A binder for this site on a type II toxin-antitoxin system RelE/ParE family toxin from Hyphomicrobiales faces a mixed surface: mostly helical, with aliphatic and aromatic side chains lying among arginines and carboxylates. Nothing here is measured: the structures are predicted, and each effect reflects how the predicting model rates the interface.

Target sequence: MATEVVWSRLARTDLIDIYVNVGSHNPGAAERLYDRLEERAAQLALQPRMGPRRPDIRPSTRVLVEAPFLILYETIPDSDEEPVDEVEIIRVLDGRRDLTAFLDAVENPADG

Starting minibinder, 75 residues: MSNLSPKERERQKRFMALQRLLGRAVRRVRKSGGDPEDNPEVQDIAEKQFELSPEFKKAYKKDPQAVFKEALKVQ

Backbone model:
Amino acid sequence: MATEVVWSRLARTDLIDIYVNVGSHNPGAAERLYDRLEERAAQLALQPRMGPRRPDIRPSTRVLVEAPFLILYETIPDSDEEPVDEVEIIRVLDGRRDLTAFLDAVENPADG
Amino acid sequence: MSNLSPKERERQKRFMALQRLLGRAVRRVRKSGGDPEDNPEVQDIAEKQFELSPEFKKAYKKDPQAVFKEALKVQ
């Protein structure tokens, strides 16, 4: 049973930005972090529902934690029981920095 | 001239970080038998790097495929 993990363009951009922010000052740490996040996301191929649902973000969104980062993703199909064909990585956020700003944007979508 | 402003030094550090990531991605794709020109991760990294350089940014808007292919040749 092969579940495919696919990175959205926004999620790949998030990961690249994380790498650049760290790698401008500490290349070795950036290398390890990039690998760590990719490997964490790759686990979803084996356990696509391991991240709990976060309906406060969106009904379809699940979150997988790799502290301090959050991997936001969706399963396809979006169900609790059917075999999952694909996991799409939607965003990668810094939970200490980006979570407050992200939740503010979700709660106040009319402003943005 | 090697006297960069702090802002230009930071941009250069970010550019060099992207250069490292691009090379890494290209090597991984080639090692697995893939073609870096067709790889979405390689494309996204290269695009971020082009956005940091005014000269690459202008050339990229004019002919994206040519600039992308040139970036891969140095890897």
């Amino acid at each position: 049973m092969a579940t495919e993990v696919v990175w959205s363009r926004l999620a790949r951009t998030d990961l690249i930005d994380i790498y650049v922010n760290v790698g401008s000052h500490n290349p070795g740490a950036a290398e390890r972090l990039y690998d760590r996040l990719e490997e964490r996301a790759a686990q979803l191929a084996l356990q696509p529902r391991m991240g709990p649902r976060r309906p406060d973000i969106r009904p379809s969104t699940r979150v997988l934690v790799e502290a301090p980062f959050l991997i936001l993703y969706e399963t396809i199909p979006d169900s609790d029981e059917e075999p999952v064909d694909e996991v799409e990585i939607i965003r990668v956020l810094d939970g200490r920095r980006d979570l407050t700003a992200f939740l503010d944007a979700v709660e106040n979508p009319a402003d943005g | 001239m090697s006297n960069l402003s702090p802002k230009e030094r930071e941009r250069q550090k970010r550019f060099m970080a992207l250069q490292r990531l691009l090379g890494r991605a290209v090597r991984r794709v080639r090692k697995s038998g893939g073609d870096p020109e067709d790889n979405p991760e390689v494309q996204d990294i290269a695009e971020k790097q082009f956005e940091l350089s005014p000269e690459f940014k202008k050339a990229y808007k004019k002919d994206p495929q040519a600039v992308f292919k040139e970036a891969l040749k140095v890897q």

The binder meets the target with its first two helices. Each step makes several mutations in the current lead, which at first is the starting design.

Step 1 changes alanine 17 to aspartate and leucine 21 to tyrosine, and the result is expected to be a far weaker binder. In the lead, these helix 1 residues touch the target, Ala17 at Gly23 and Leu21 at Ile16, Tyr19 and Tyr34. The variant cannot be placed reliably, so its contacts are unknown. A buried charge or an oversized ring could be responsible.

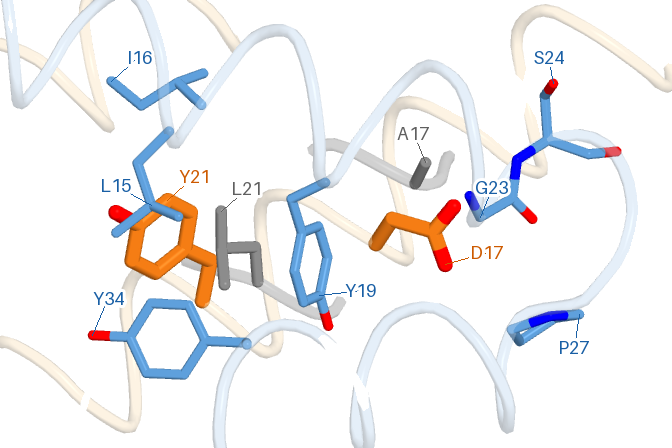
Alanine 17 to aspartate and leucine 21 to tyrosine, old side chains gray and new orange, with target residues including Ile16, Tyr19, Gly23 and Tyr34 in blue. Here and below, any dashes link polar atoms that lie close in one sampled model; the text goes by what most predictions agree on, which may be fewer bonds.

Step 2, arginine 20 to tyrosine, arginine 28 to asparagine and aspartate 44 to glutamine, is predicted to be harmful. Position 20 gives up the target's Gly23 backbone and Pro27, and position 28 loses its salt bridge to target Glu38. Gln44 trades a salt bridge with target Arg9 for hydrogen bonds to that residue's backbone and to Thr13, which apparently do not repay the losses.

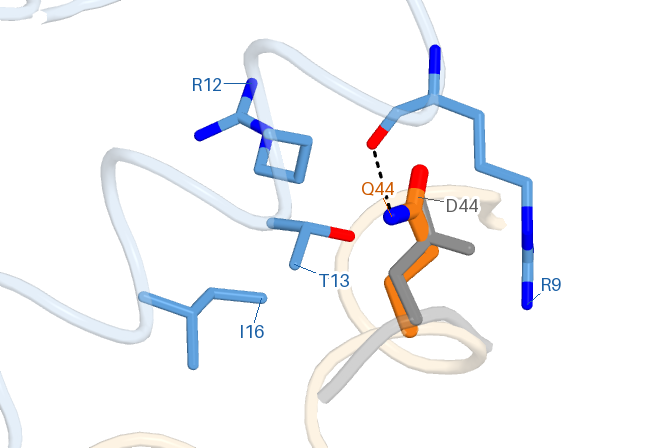
Aspartate 44 to glutamine, with target Arg9, Arg12, Thr13 and Ile16.

Step 3 combines alanine 25 to serine, glutamate 41 to phenylalanine and valine 74 to alanine, and is favored by the calculation. Glu41, on helix 2, bonds with target Arg12 and Tyr34 but sits near the like charge of Glu38. Phe41 instead rests against target Trp7, Arg12, Leu15 and Ile16. Replacing repulsion with nonpolar packing is a plausible cause, since positions 25 and 74 make no lasting contact, but it is not tested alone. All three mutations enter the current lead.

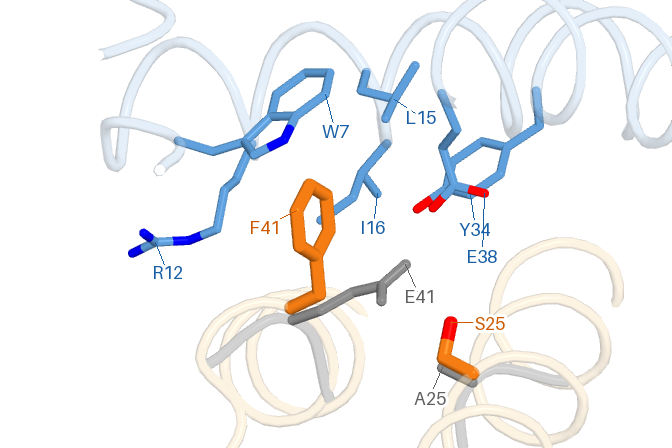
Glutamate 41 to phenylalanine and alanine 25 to serine, with target Trp7, Arg12, Leu15, Ile16 and Glu38.

In step 4, lysine 13 to leucine, lysine 58 to alanine and alanine 59 to serine are predicted to be harmless, with no gain. Leu13 lies against target Ser24 as the lysine does, and the two helix 3 positions do not engage the target. The lead is unchanged.

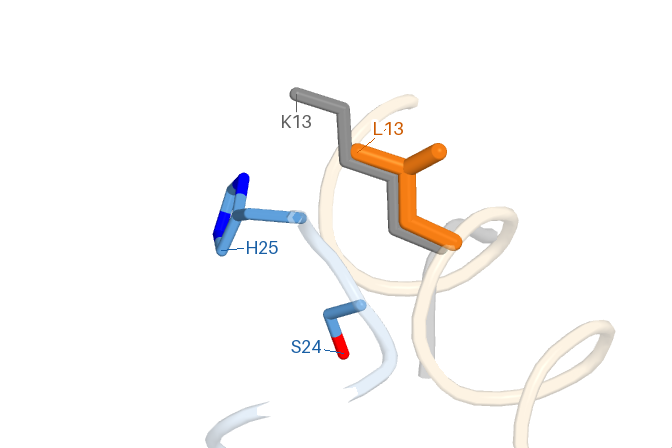
Lysine 13 to leucine, with target Ser24 and His25.

Step 5 brings glutamate 10 to histidine, lysine 13 to asparagine and proline 40 to glutamine, and the calculation is indifferent. Asn13 and Gln40 add hydrogen bonds to the target's Ser24 backbone and Arg12, respectively, while binder Glu47 loses its salt bridge to target Arg9. Hydrogen bonds that compete with water often yield little. The mutations are not kept.

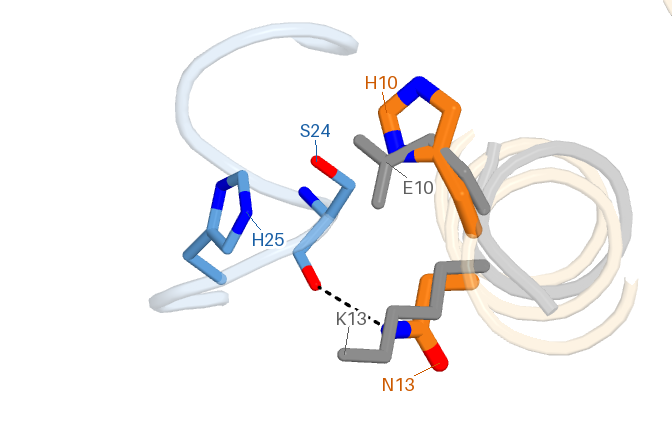
Lysine 13 to asparagine and glutamate 10 to histidine, with target Ser24 and His25.

Step 6, arginine 14 to valine with aspartate 44 to tyrosine, is predicted to be severely damaging. Val14 still touches target Val20 but cannot hydrogen-bond to Asn21. Tyr44 leans on target Ile16 and forfeits the salt bridge that Asp44 makes with target Arg12 in this lead. Other contacts go too, including binder Phe41 with target Trp7, which suggests a wider disturbance.

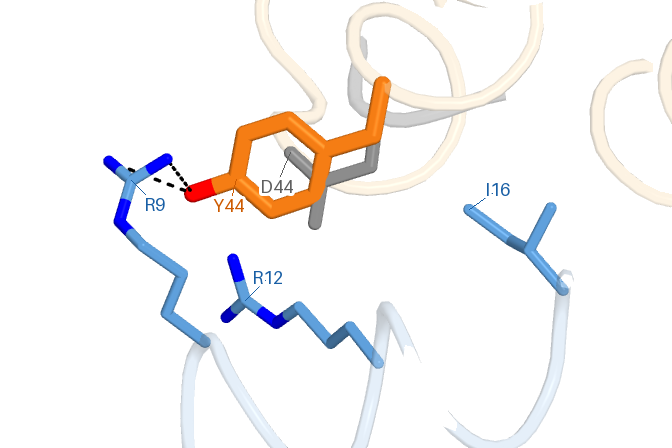
Aspartate 44 to tyrosine, with target Arg9, Arg12 and Ile16.

Step 7 changes aspartate 38 to lysine and leucine 72 to lysine, and the result is expected to be a stronger binder. Position 38 is in a loop and position 72 in helix 4. Neither holds on to the target before or after, so the contacts do not explain the gain. Both lysines are carried into the current lead.

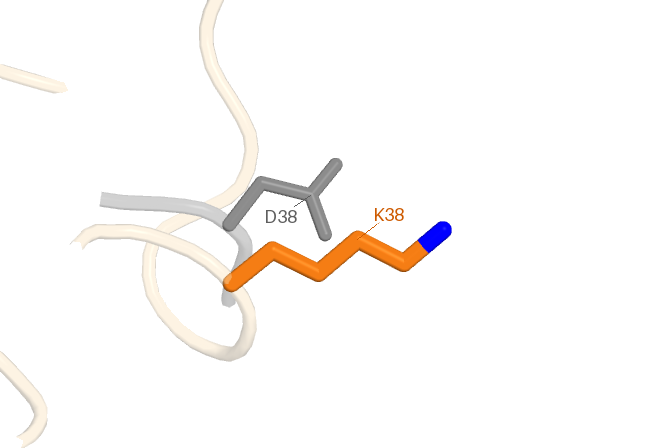
Aspartate 38 to lysine, with no target residue near enough to draw.

In step 8, lysine 13 to threonine and arginine 24 to glutamate are disfavored by the calculation. Thr13 keeps the contact with target Ser24. Arg24, on helix 1, pairs with the target's Glu31, Asp35 and Glu38 and lies against Tyr34, whereas Glu24 loses all this and puts a negative charge beside Glu31. Charge reversal at an acidic patch is the likelier cause.

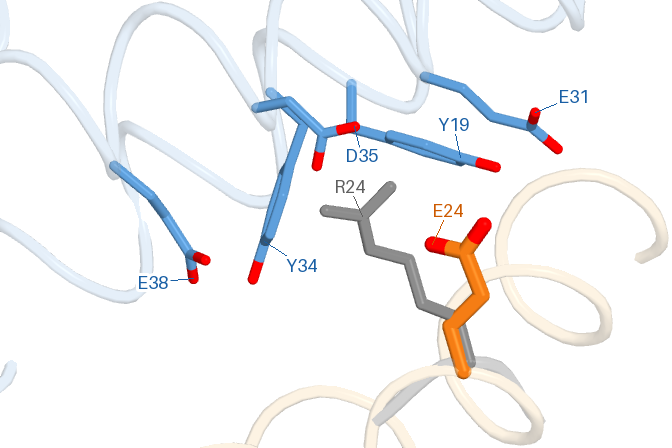
Arginine 24 to glutamate, with target Glu31, Tyr34, Asp35 and Glu38.

Step 9 pairs arginine 28 to asparagine with isoleucine 45 to tryptophan and is predicted to be very harmful. The salt bridge from position 28 to target Glu38 disappears. Trp45 only grazes target Ile16, where isoleucine sits against it, and binder Lys48 also loses Ile16. The indole may be too bulky for helix 2 to settle there.

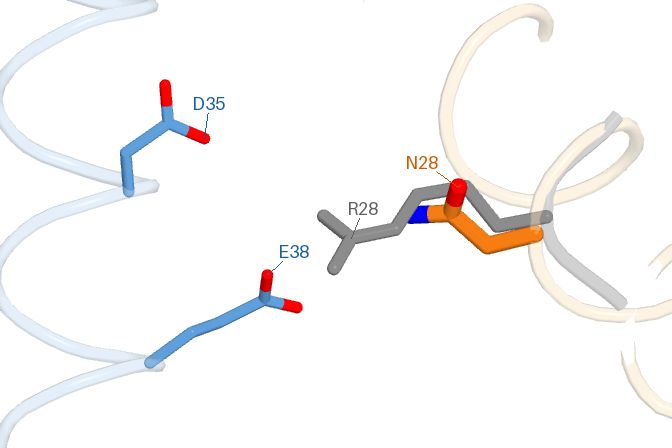
Arginine 28 to asparagine, with target Asp35 and Glu38.

Step 10, leucine 21 to phenylalanine and phenylalanine 41 to isoleucine, is expected to give a weaker binder. Phe21 meets the same target residues as leucine, but Ile41 retains only target Arg12, letting go of Trp7, Leu15 and Ile16. Binder Arg24 also parts from target Glu38. Thinner packing at 41 may be responsible, though the larger ring at 21 could contribute.

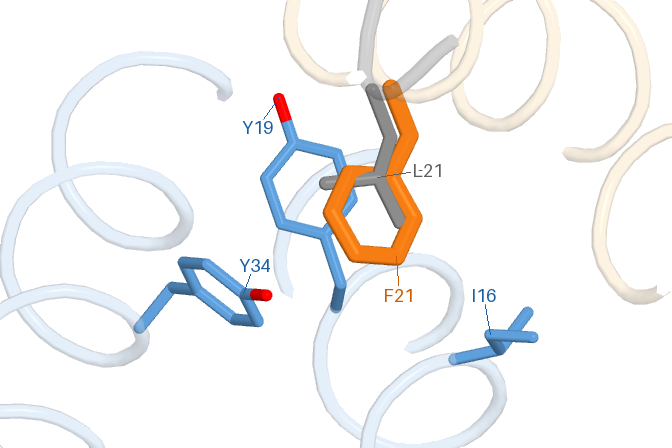
Leucine 21 to phenylalanine, with target Ile16, Tyr19 and Tyr34.

Step 11 introduces lysine 7 to glutamate and phenylalanine 41 to leucine, which are predicted to be tolerated, leaving the lead in place. Position 7 is off the interface. Leu41 loses target Trp7 and Leu15 but keeps Arg12 and Ile16, suggesting that an aromatic ring is dispensable if a nonpolar side chain still reaches Ile16.

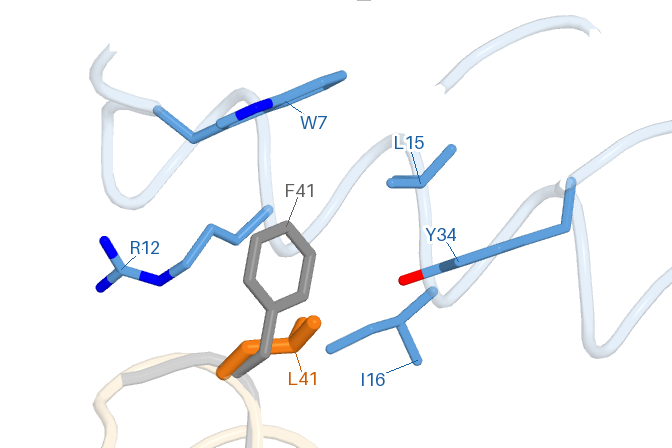
Phenylalanine 41 to leucine, with target Trp7, Arg12, Leu15 and Ile16.

In step 12, glutamate 10 to valine, lysine 13 to arginine and arginine 28 to lysine are predicted to be neutral and are not adopted. Arg13 still touches target Ser24, and Lys28 preserves the salt bridge to target Glu38, so either cation seems to serve. Val10 gives up only a glancing contact.

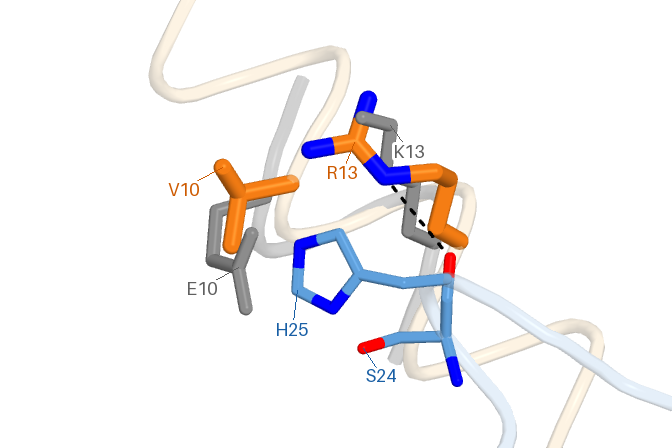
Lysine 13 to arginine and glutamate 10 to valine, with target Ser24 and His25.

Step 13 makes the mutations glutamate 10 to histidine and isoleucine 45 to methionine, and the calculation disfavors them. Met45 still meets target Ile16, but binder Lys48 no longer does, and binder Arg24 loses target Tyr34 and Glu38. Since His10 appears in the neutral step 5, suspicion falls on methionine, which may brace the interface less well than a compact, branched isoleucine.

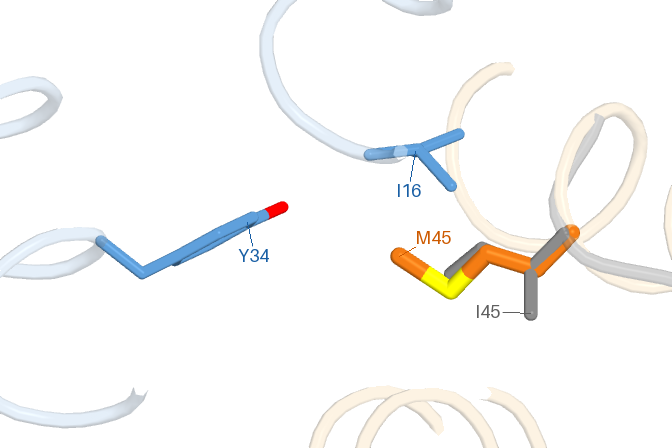
Isoleucine 45 to methionine, with target Ile16 and Tyr34.

Step 14 combines leucine 21 to methionine, aspartate 44 to glutamine and isoleucine 45 to tyrosine, and is expected to yield a much weaker binder. New contacts do form: Met21 reaches target Leu15, Gln44 hydrogen-bonds to target Arg12, Thr13 and the Arg9 backbone, and Tyr45 to target Tyr34. However, the salt bridges from position 44 to target Arg12 and from binder Arg24 to target Glu38 are lost. Extra contacts seem not to make up for charge pairing and fit.

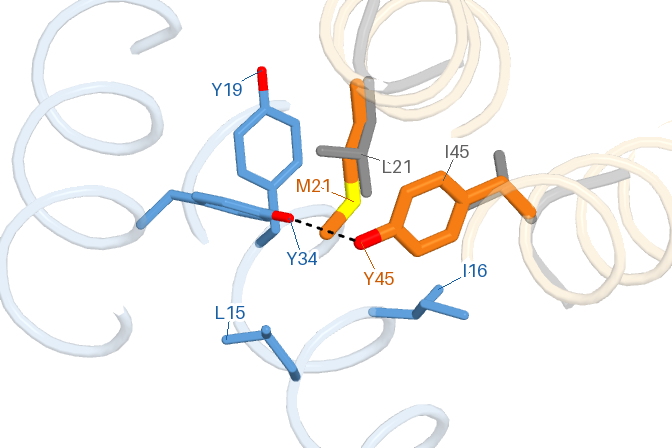
Leucine 21 to methionine and isoleucine 45 to tyrosine, with target Leu15, Ile16, Tyr19 and Tyr34.

Step 15, glutamate 10 to aspartate, lysine 48 to alanine and aspartate 63 to threonine, is predicted to be damaging. Lys48, on helix 2, lays its hydrocarbon stem on target Ile16 and pairs its amine with target Asp17, and alanine does neither. That loss probably dominates, as position 10 is marginal and loop position 63 makes no stable contact.

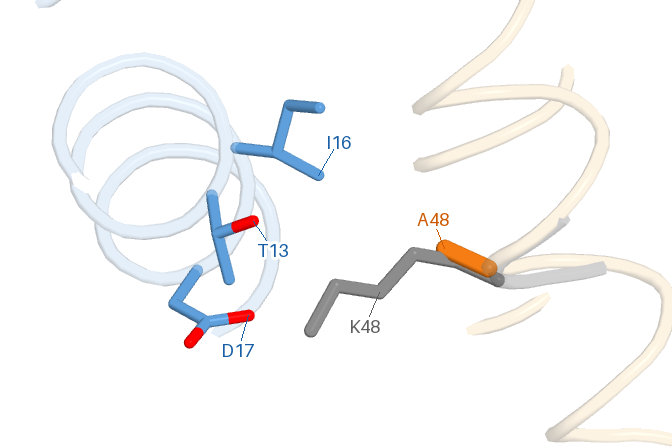
Lysine 48 to alanine, with target Thr13, Ile16 and Asp17.

In step 16, glutamate 10 to leucine and glutamate 47 to leucine are predicted to be harmless but no help, so the lead stands. Leu10 merely brushes target Ser24. Leu47 drops the salt bridge to target Arg9, which, as in step 5, appears to be worth little.

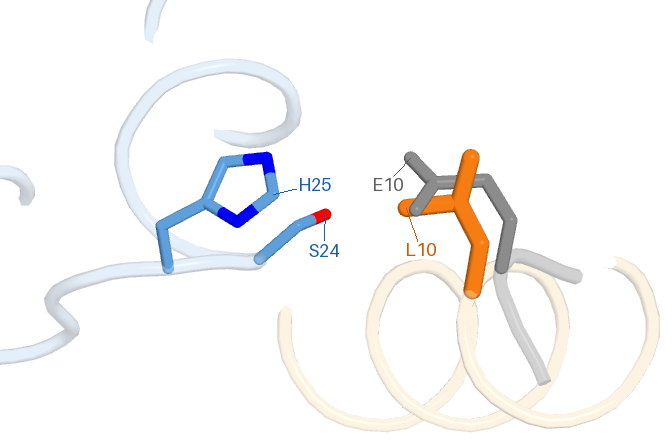
Glutamate 10 to leucine, with target Ser24 and His25.

Step 17 changes arginine 14 to lysine, phenylalanine 41 to serine and lysine 48 to tyrosine, and is disfavored by the calculation. Ser41 scarcely reaches target Arg12 and abandons the nonpolar patch. Lys14 lacks the hydrogen bond to target Asn21, and Tyr48 replaces the salt bridge to target Asp17 with a hydrogen bond. Any of these could contribute.

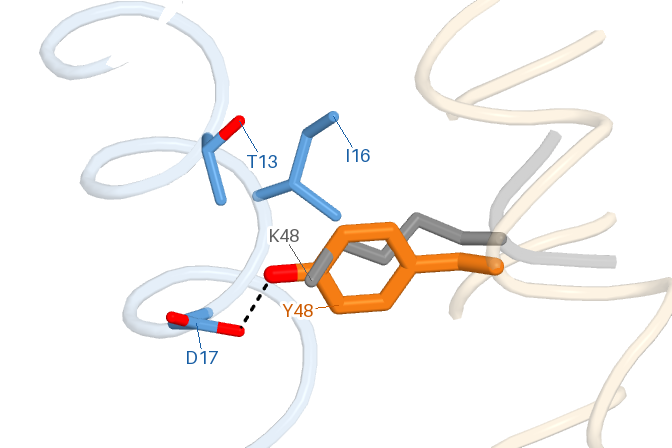
Lysine 48 to tyrosine, with target Thr13, Ile16 and Asp17.

Step 18, serine 5 to threonine, arginine 14 to lysine and leucine 18 to asparagine, is predicted to be harmful. The contacts reveal little: position 5 stays off the interface, Lys14 here keeps target Val20 and Asn21, and Asn18 still touches Val20. A polar amide may simply be a poorer partner than leucine for that valine.

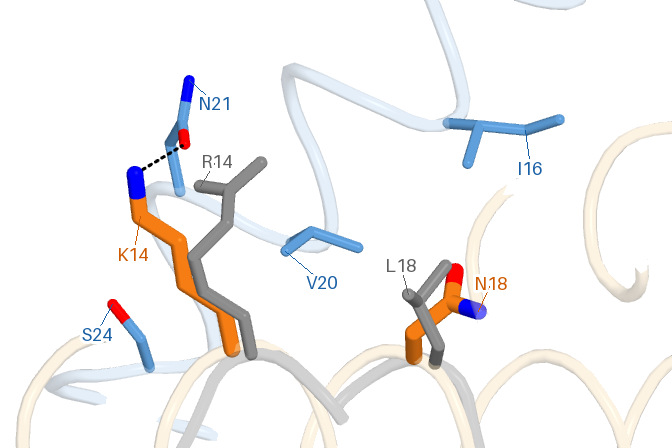
Arginine 14 to lysine and leucine 18 to asparagine, with target Ile16, Val20, Asn21 and Ser24.

Step 19 pairs lysine 13 to arginine with phenylalanine 41 to tyrosine, and the variant is expected to be a weaker binder. Tyr41 keeps target Arg12 and Ile16 and hydrogen-bonds to Tyr34, but leaves Trp7 and Leu15, while binder Pro40 loses target Arg12. Arg13 is tolerated in step 12, which points to the tyrosine. Because Leu41 also misses Trp7 and Leu15 without evident cost, the trouble may lie in accommodating the hydroxyl.

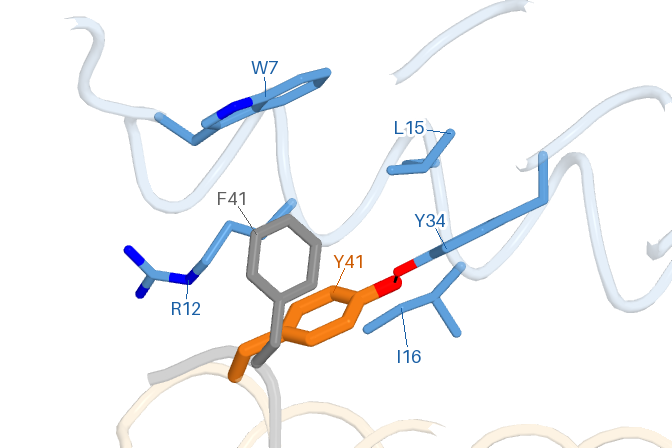
Phenylalanine 41 to tyrosine, with target Trp7, Arg12, Leu15, Ile16 and Tyr34.

The best design overall is the lead from step 7, which has a confidently modelled interface and is predicted to bind more strongly than the start. It carries alanine 25 to serine, aspartate 38 to lysine, glutamate 41 to phenylalanine, leucine 72 to lysine and valine 74 to alanine.

Its sequence: MSNLSPKERERQKRFMALQRLLGRSVRRVRKSGGDPEKNPFVQDIAEKQFELSPEFKKAYKKDPQAVFKEAKKAQ

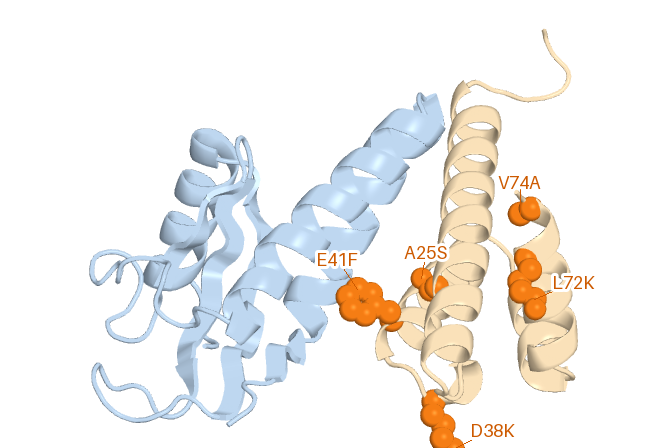
The whole final complex, target pale blue and binder pale orange, with side chains that differ from the start as orange spheres.

For this target, the predictions favor a closely fitted nonpolar center. Binder position 41 suits phenylalanine or leucine against target Arg12 and Ile16. Binder Leu21 and Ile45 also cover target Ile16, with Leu21 extending to Tyr19 and Tyr34, while binder Ala17 and Leu18 cover target Val20. Around this center, the favored designs match the target's polar groups: Arg24 faces target Glu31, Asp35 and Glu38, arginine or lysine at 28 faces Glu38, Asp44 pairs with target Arg12, Lys48 with target Asp17, and Arg14 hydrogen-bonds to target Asn21. Binder positions 10, 13 and 47 appear permissive.

The predictions argue against an acid at binder position 24, against polar residues or isoleucine at 41, against methionine or large aromatics at 45, and against trading the salt bridges at 44 and 48 for hydrogen bonds. Because the mutations come in groups, each of these single-position preferences remains an inference.